A histidine on the side of a helix is the landmark of this site, with a patch of leucines and isoleucines beside it and the edge of a β-strand beyond. The target is a bacterial glycosyltransferase subfamily 4-like N-terminal domain-containing protein, and its partner is a 73-residue minibinder. Every structure and binding outcome here is predicted by computer rather than measured.

Target sequence: MPGTNILYVITKLELGGAQKQALSLMRHLNKEEYKIFLFTAFNGLLMDEALAISGITVKRSRFIERPISPLKDLLALFEIYGFIKEKQIDIVHTHSSKAGIIGRLAARLAGVKIIIHTVHGWSFNDRACSIYGWKDGSGVLPTG

Starting binder: QYIKIYAEDRGDYLEIEIEYRDPDGKLIASPDEIPEDELRRLQKEILRIVAEYLEGFDLSDFVIYFDYYKKKQ

Here is the predicted structure of the unmutated complex.
């Protein structure tokens, strides 16, 4: 069974440019080389568009949501972790702030070797280093 | 507008961050619409980096700037 399993984690499929771009990426991936999975909130204005994409599997979660909810966020973490192990995910690609935190943590706990995150934050440049550890192109990498 | 791809070999895993920036270098939360052919080119470049990592190539010295540019005219 050749192929690479990619999981996209998007907090909610709201009507927005970032969500449309993510769906476009999934639509254009070669489905003979990649198995595409999407983990996202149960509802969203772009959900019907996502469900219409041929060759992807959509997992709709009752726990992941935009508002901070520690119990639901912890349940979402376990849900993503279990999905990664069940589907043997090779690459996790997260979109948005909450999916970026919870999805990357789940991917690291599950031993995923390739973690991709697309930054969508308006103020991420101001405080991103203090929250996620610093990486700034001005110095390339602080450690040589 | 351009897209900065920052990739770091963490030893046991590869981490890639994709950033949309304006010409002054500031992060854009809602970038202008990317033409579909440029979006596919970006995706191919990311997957090429992933493939090189999985083949064992040493990626320790890279920050890759991927210039997406809206066509002038």
């Amino acid at each position: 069974m050749p192929g690479t399993n990619i999981l996209y984690v998007i907090t909610k499929l709201e009507l927005g440019g970032a969500q449309k771009q993510a769906l476009s990426l999934m639509r254009h991936l070669n489905k003979e080389e990649y198995k595409i999975f999407l983990f996202t909130a149960f509802n969203g204005l772009l959900m019907d568009e996502a469900l219409a994409i041929s060759g992807i599997t959509v997992k709709r979660s009752r726990f992941i949501e935009r508002p901070i909810s520690p119990l639901k966020d912890l349940l979402a973490l376990f849900e993503i972790y279990g999905f990664i192990k069940e589907k043997q995910i090779d690459i996790v690609h997260t979109h948005s702030s909450k999916a970026g935190i919870i999805g990357r943590l789940a991917a690291r706990l599950a031993g995923v070797k390739i973690i991709i995150h697309t930054v969508h934050g308006w103020s991420f440049n101001d405080r991103a280093c203090s929250i996620y550890g610093w990486k700034d192109g001005s110095g390339v990498l602080p450690t040589g | 507008q351009y897209i900065k791809i920052y990739a770091e070999d963490r030893g046991d895993y590869l981490e890639i961050e994709i950033e949309y920036r304006d010409p002054d270098g500031k992060l854009i939360a809602s970038p202008d619409e990317i033409p579909e052919d440029e979006l596919r080119r970006l995706q191919k470049e990311i997957l090429r980096i992933v493939a090189e990592y999985l083949e064992g190539f040493d990626l320790s010295d890279f920050v890759i700037y991927f210039d997406y540019y809206k066509k002038k005219q």

The binder's second strand pairs with target K113 through V119, using backbone hydrogen bonds from L14, I16 and I18. Its helix runs past that histidine, H28, and on over target L29, Y34 and I114. Each step mutates the incumbent, the best design so far.

The first step, R10→Y/I16→Y/I18→W, is predicted to diminish binding sharply, and no reliable complex emerges. Binder R10 sits in a loop without lasting target contact, but I16 and I18 belong to the pairing strand and both rest against target I116. Two large aromatic rings may be too much for that seam.

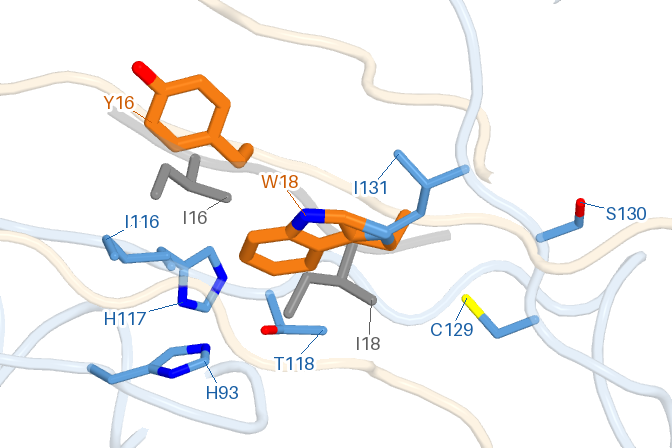
Binder I18→W and I16→Y near target I116, H117 and T118, with old side chains gray, new ones orange and target residues blue. Dashes in these pictures mark polar contacts in a single prediction; a bond that most other predictions lack is treated as absent in the text.

With A29→M, predicted binding is essentially unchanged. The binder's loop alanine only grazes target H120, G121 and W122. Although the pose shifts, the longer methionine finds no firmer hold.

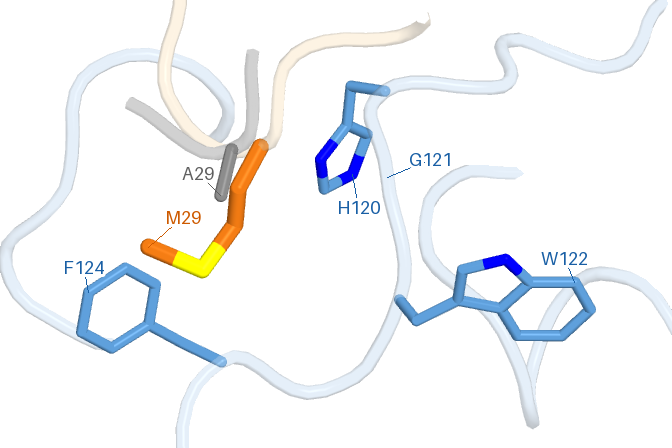
Binder A29→M beside target H120, G121 and W122.

K4→S/I18→V/Q43→E is expected to reduce affinity greatly, leaving no dependable pose. Binder K4 only brushed target D136 and G137, while I18 lay against I116 and T118. In the binder's helix, Q43 hydrogen-bonded to the backbone of target L25. Glutamate lacks glutamine's donor group and brings charge toward leucines, which could be costly, though the three effects cannot be separated.

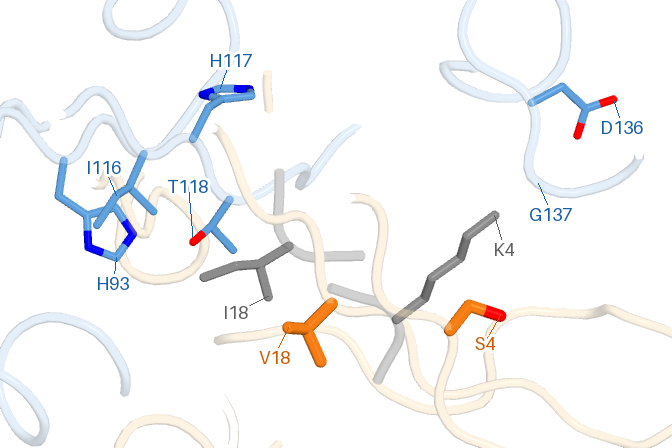
Binder I18→V and K4→S overlaid on the earlier pose, with target I116, T118, D136 and G137.

L14→I/A29→L/E36→F is computed to be about neutral. Binder I14 keeps the strand pairing and the contact with target I114. The binder's new L29 nestles against target G121 and W122 and forms a backbone hydrogen bond to G121. Meanwhile F36 touches target H28 but cannot keep glutamate's hydrogen bond, and in the shifted pose binder E17 and R40 lose their packing on V119 and H28. Gains and losses may cancel.

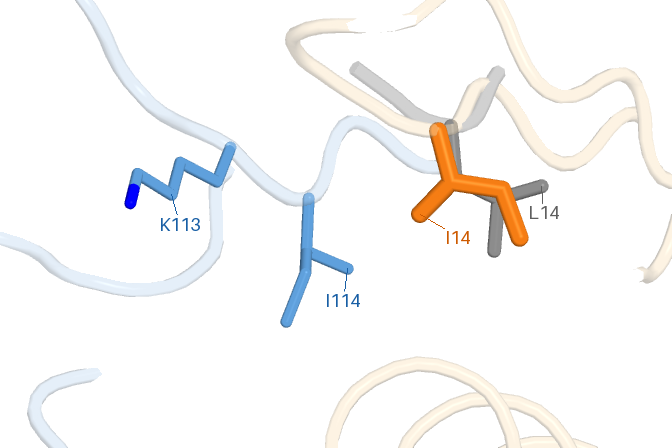
Binder L14→I next to target K113 and I114.

Predicted binding is far weaker after D12→S/L47→I/Y53→E, and the binder has no trustworthy placement. Its loop residue D12 was marginal, but helix residues L47 and Y53 covered target Y34 and I114. Swapping an aromatic ring for a carboxylate beside an isoleucine is a plausible culprit.

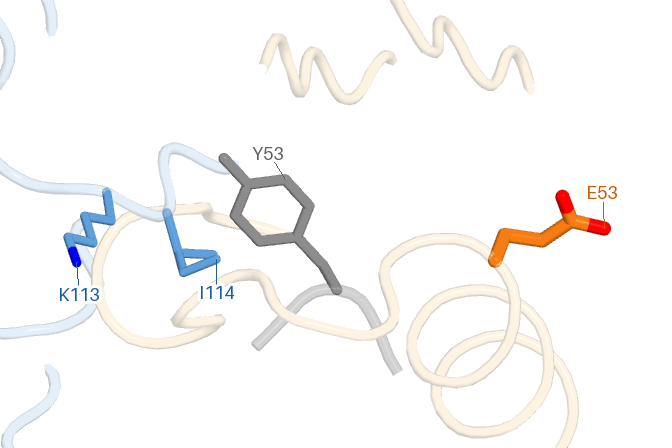
Binder Y53→E overlaid on the earlier pose, near target K113 and I114.

I16→S/Y20→F/V50→P is computed to be strongly unfavorable, with no convincing complex. Each mutation has a possible cost. Serine strips away the hydrocarbon that met target I116, and phenylalanine lacks the hydroxyl for binder Y20's hydrogen bond to target Q21. Proline, which tends to break helices, lands where the binder's helix meets target I114.

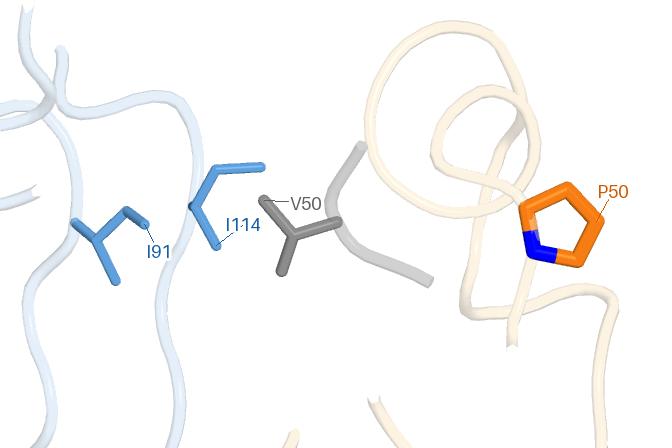
Binder V50→P overlaid on the earlier pose, near target I91 and I114.

For K4→F/I18→F/Y20→K, the prediction is much weaker binding, and the pose cannot be pinned down. Binder position 4 was peripheral, but I18 and Y20 both leaned on target T118. A bulky ring at one and a flexible, charged lysine at the other may unsettle this end of the paired strand.

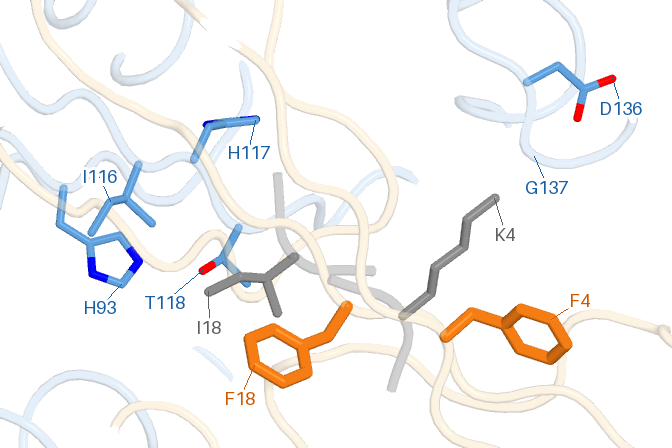
Binder I18→F and K4→F overlaid on the earlier pose, with target I116, T118, D136 and G137.

L27→K/I46→M/L47→N is predicted to diminish binding severely, and no credible arrangement is found. Binder L27, on the third strand, had no persistent contact, and I46 only skimmed target I116. The clearest suspect is asparagine at 47, a short polar group replacing the leucine that lay on target Y34.

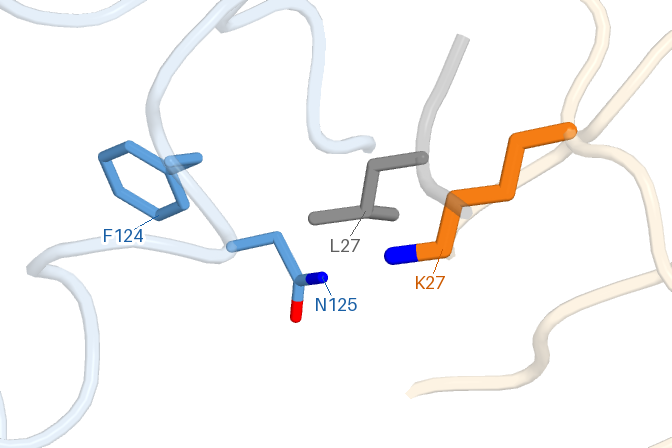
Binder L27→K overlaid on the earlier pose, near target F124 and N125.

I18→V/R40→A/V63→I is expected to leave affinity about where it was. Binder V18 preserves the backbone pairing and still meets target T118, though it loses I116. A40 hardly reaches target H28, and position 63 stays off the interface. As the pose adjusts, binder Y20 picks up target H120. Valine is tolerated here, which suggests it was not solely responsible for the third step's result.

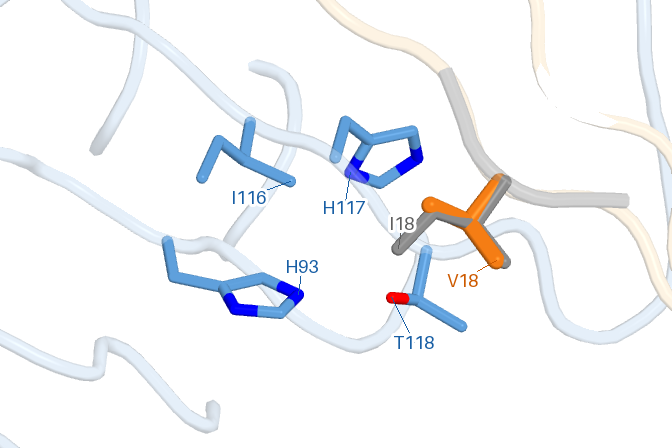
Binder I18→V beside target I116, H117 and T118.

L47→M is predicted to boost binding. The binder's leucine touched target Y34, whereas methionine reaches both Y34 and L29. The pose shifts too, bringing binder L42 onto target L25 and Y20 onto H120. A long, flexible, nonpolar chain appears to fit this patch better than a branched one. This mutation stands alone, so it earns the credit, and it joins the incumbent.

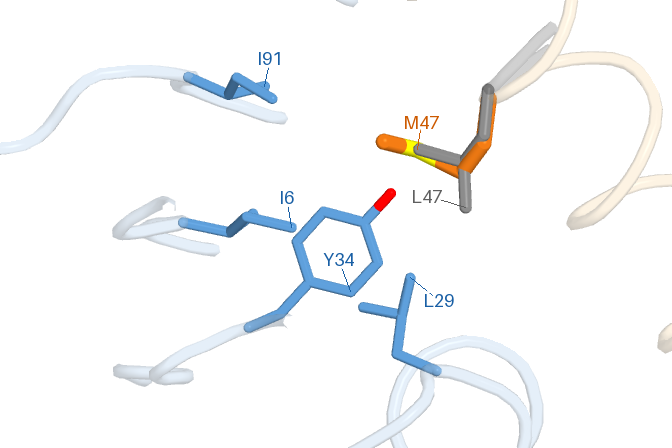
Binder L47→M among target I6, L29, Y34 and I91.

A7→K/E8→D/R10→K is expected to reduce affinity drastically, and the predicted pose becomes unreliable. None of these binder residues, on the first strand and the following loop, had a sustained target contact, so the contacts offer no explanation. A disturbance of the binder's own fold is one possibility.

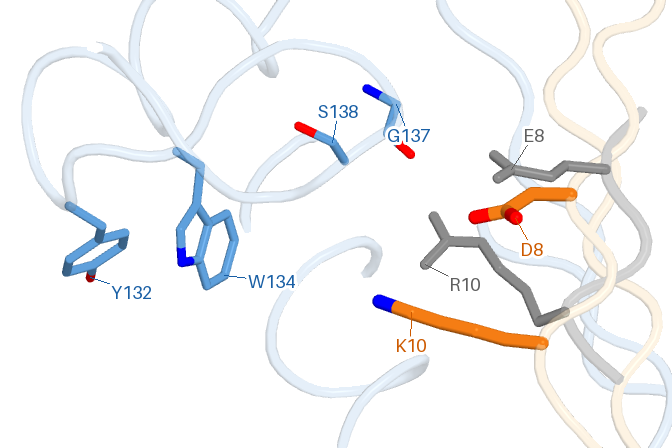
Binder E8→D and R10→K near target Y132, W134, G137 and S138.

Predicted binding is stronger with R10→H/E15→N/Y65→M. Binder positions 10 and 65 have no lasting target contact before or after. On the pairing strand, E15 gives up its salt bridge to target R104, and the asparagine only brushes I115. The pose moves, but the contacts do not explain the gain, beyond suggesting that the salt bridge is dispensable. All three mutations carry forward.

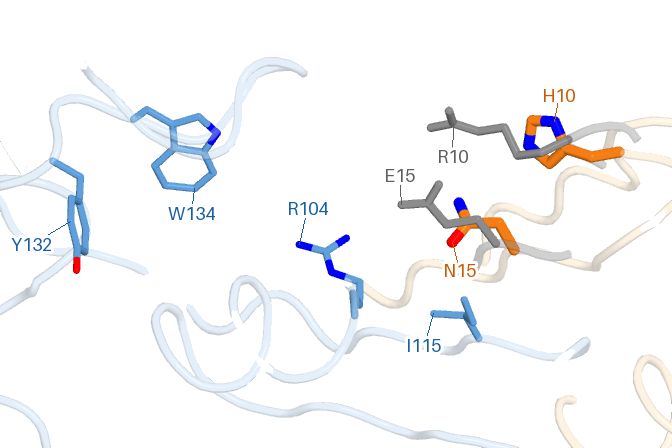
Binder E15→N and R10→H with target R104, I115, Y132 and W134.

D12→E/I16→F/Q43→E is computed to be unfavorable. Binder position 12 stays marginal, and F16 keeps both the strand pairing and target I116. The larger change is at 43, where glutamine hydrogen-bonded to target Y8 and the L25 backbone. Glutamate trades these for a bond to Y34 and ends up near target E33, a like charge. In the altered pose binder M47 gains target I91, but E36 loses its bonds to S24 and H28, and L39 leaves Q21. Both designs containing Q43→E fare worse, hinting that this spot prefers a neutral amide.

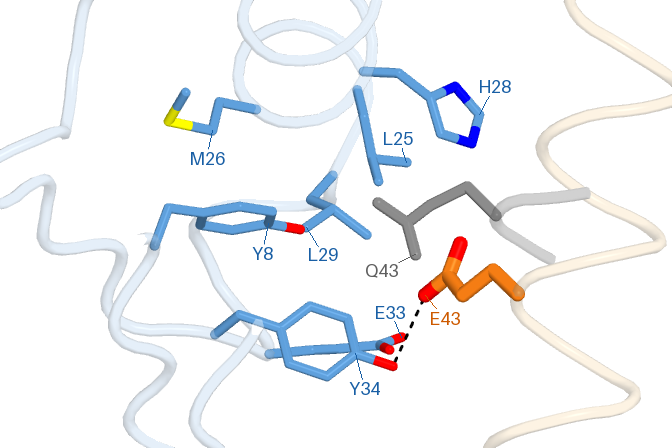
Binder Q43→E among target Y8, L25, L29, E33 and Y34.

Y20→D/E36→D/M47→K is predicted to diminish binding heavily, with no well-defined complex. Aspartate at binder position 20 removes the ring that lay on target Q21 and T118, and at 36 it may be too short to reach S24 and H28. Lysine at 47 approximates methionine's length but brings a charge to target L29 and Y34. Any of these could contribute.

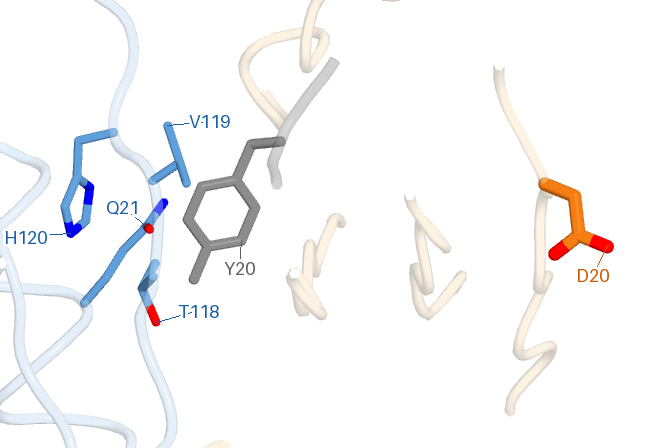
Binder Y20→D overlaid on the earlier pose, near target Q21, T118, V119 and H120.

E17→I/L39→M/L54→R is expected to enhance affinity. Binder I17 remains at the fringe of the interface. In the helix, L39 touched target Q21, while M39 spreads across Q21, S24 and L25. R54 keeps the contact with target I114 and adds a hydrogen bond to T4, as suits a long chain with a polar tip. The pose shifts, and binder S30 now packs against and hydrogen-bonds to target H120, although L14, I18 and Y20 lose contact with I114, I116 and T118, respectively. The credit belongs to the trio, which enters the incumbent.

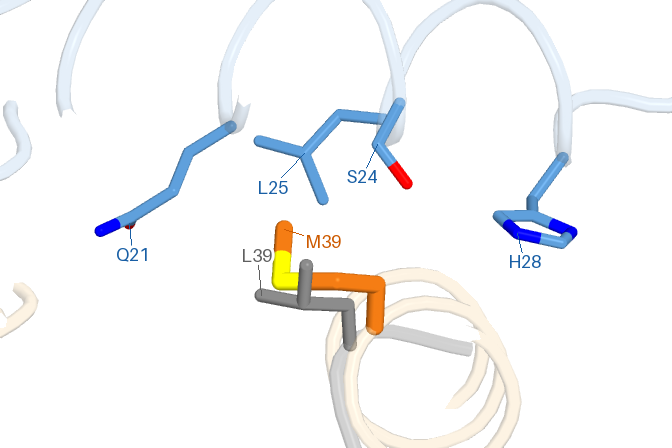
Binder L39→M against target Q21, S24, L25 and H28.

With N15→D/I18→V/P31→L, predicted binding is weaker. Binder D15 restores a salt bridge to target R104, V18 keeps the pairing and T118, and L31 retains the backbone hydrogen bond to target Q21. However, binder S30 loses its hold on target H120, even as I28 and A29 gain backbone bonds to G121 and H120, and Y20 regains T118. Removing the rigid proline next to S30 may rearrange that loop. The salt bridge is not enough to compensate.

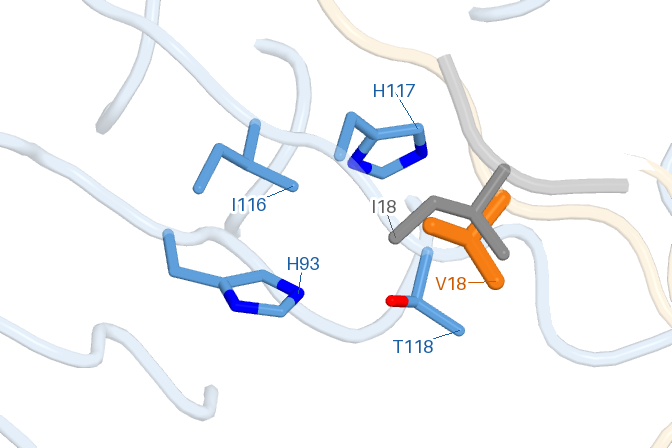
Binder I18→V near target H93, I116, H117 and T118.

The best design overall carries R10→H/E15→N/E17→I/L39→M/L47→M/L54→R/Y65→M. Its predicted binding is far stronger than the starting binder's, and its interface is modelled with confidence.

Final binder: QYIKIYAEDHGDYLNIIIEYRDPDGKLIASPDEIPEDEMRRLQKEIMRIVAEYREGFDLSDFVIMFDYYKKKQ

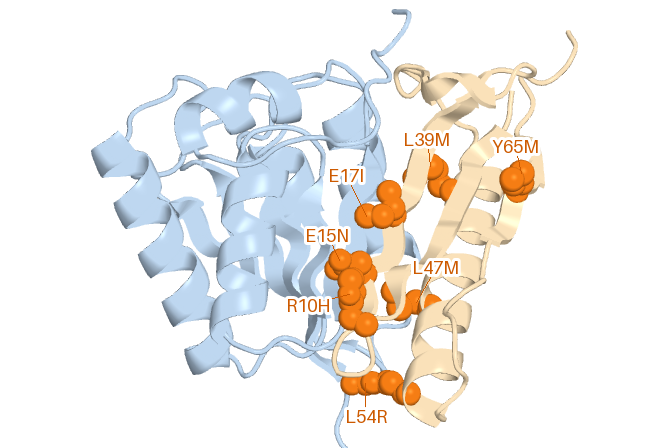
The final complex, with the target pale blue, the binder pale orange and side chains that differ from the start as orange spheres.

The predictions favor a binder that pairs with target K113 through V119 using the backbone of positions 14, 16 and 18. Isoleucines suit 16 and 18, and every design with an aromatic at either fares worse, though always alongside other mutations. Binder Y20 and the loop around S30 and P31 supply hydrogen bonds to target Q21 and H120.

Along the binder's helix, the clearest predicted preference is methionine at 47, covering target L29 and Y34. The favored design also has methionine at 39 against Q21, S24 and L25, glutamate at 36 for S24 and H28, and a neutral glutamine at 43 for Y8 and the L25 backbone. V50, Y53 and R54 cover target I114, with the arginine also reaching T4.

Since most mutations came in groups, the warnings are more tentative. The predictions argue against charge at binder positions 43 and 53, polar residues at 47, proline within the helix, and replacing Y20. They also show no need for a salt bridge to target R104.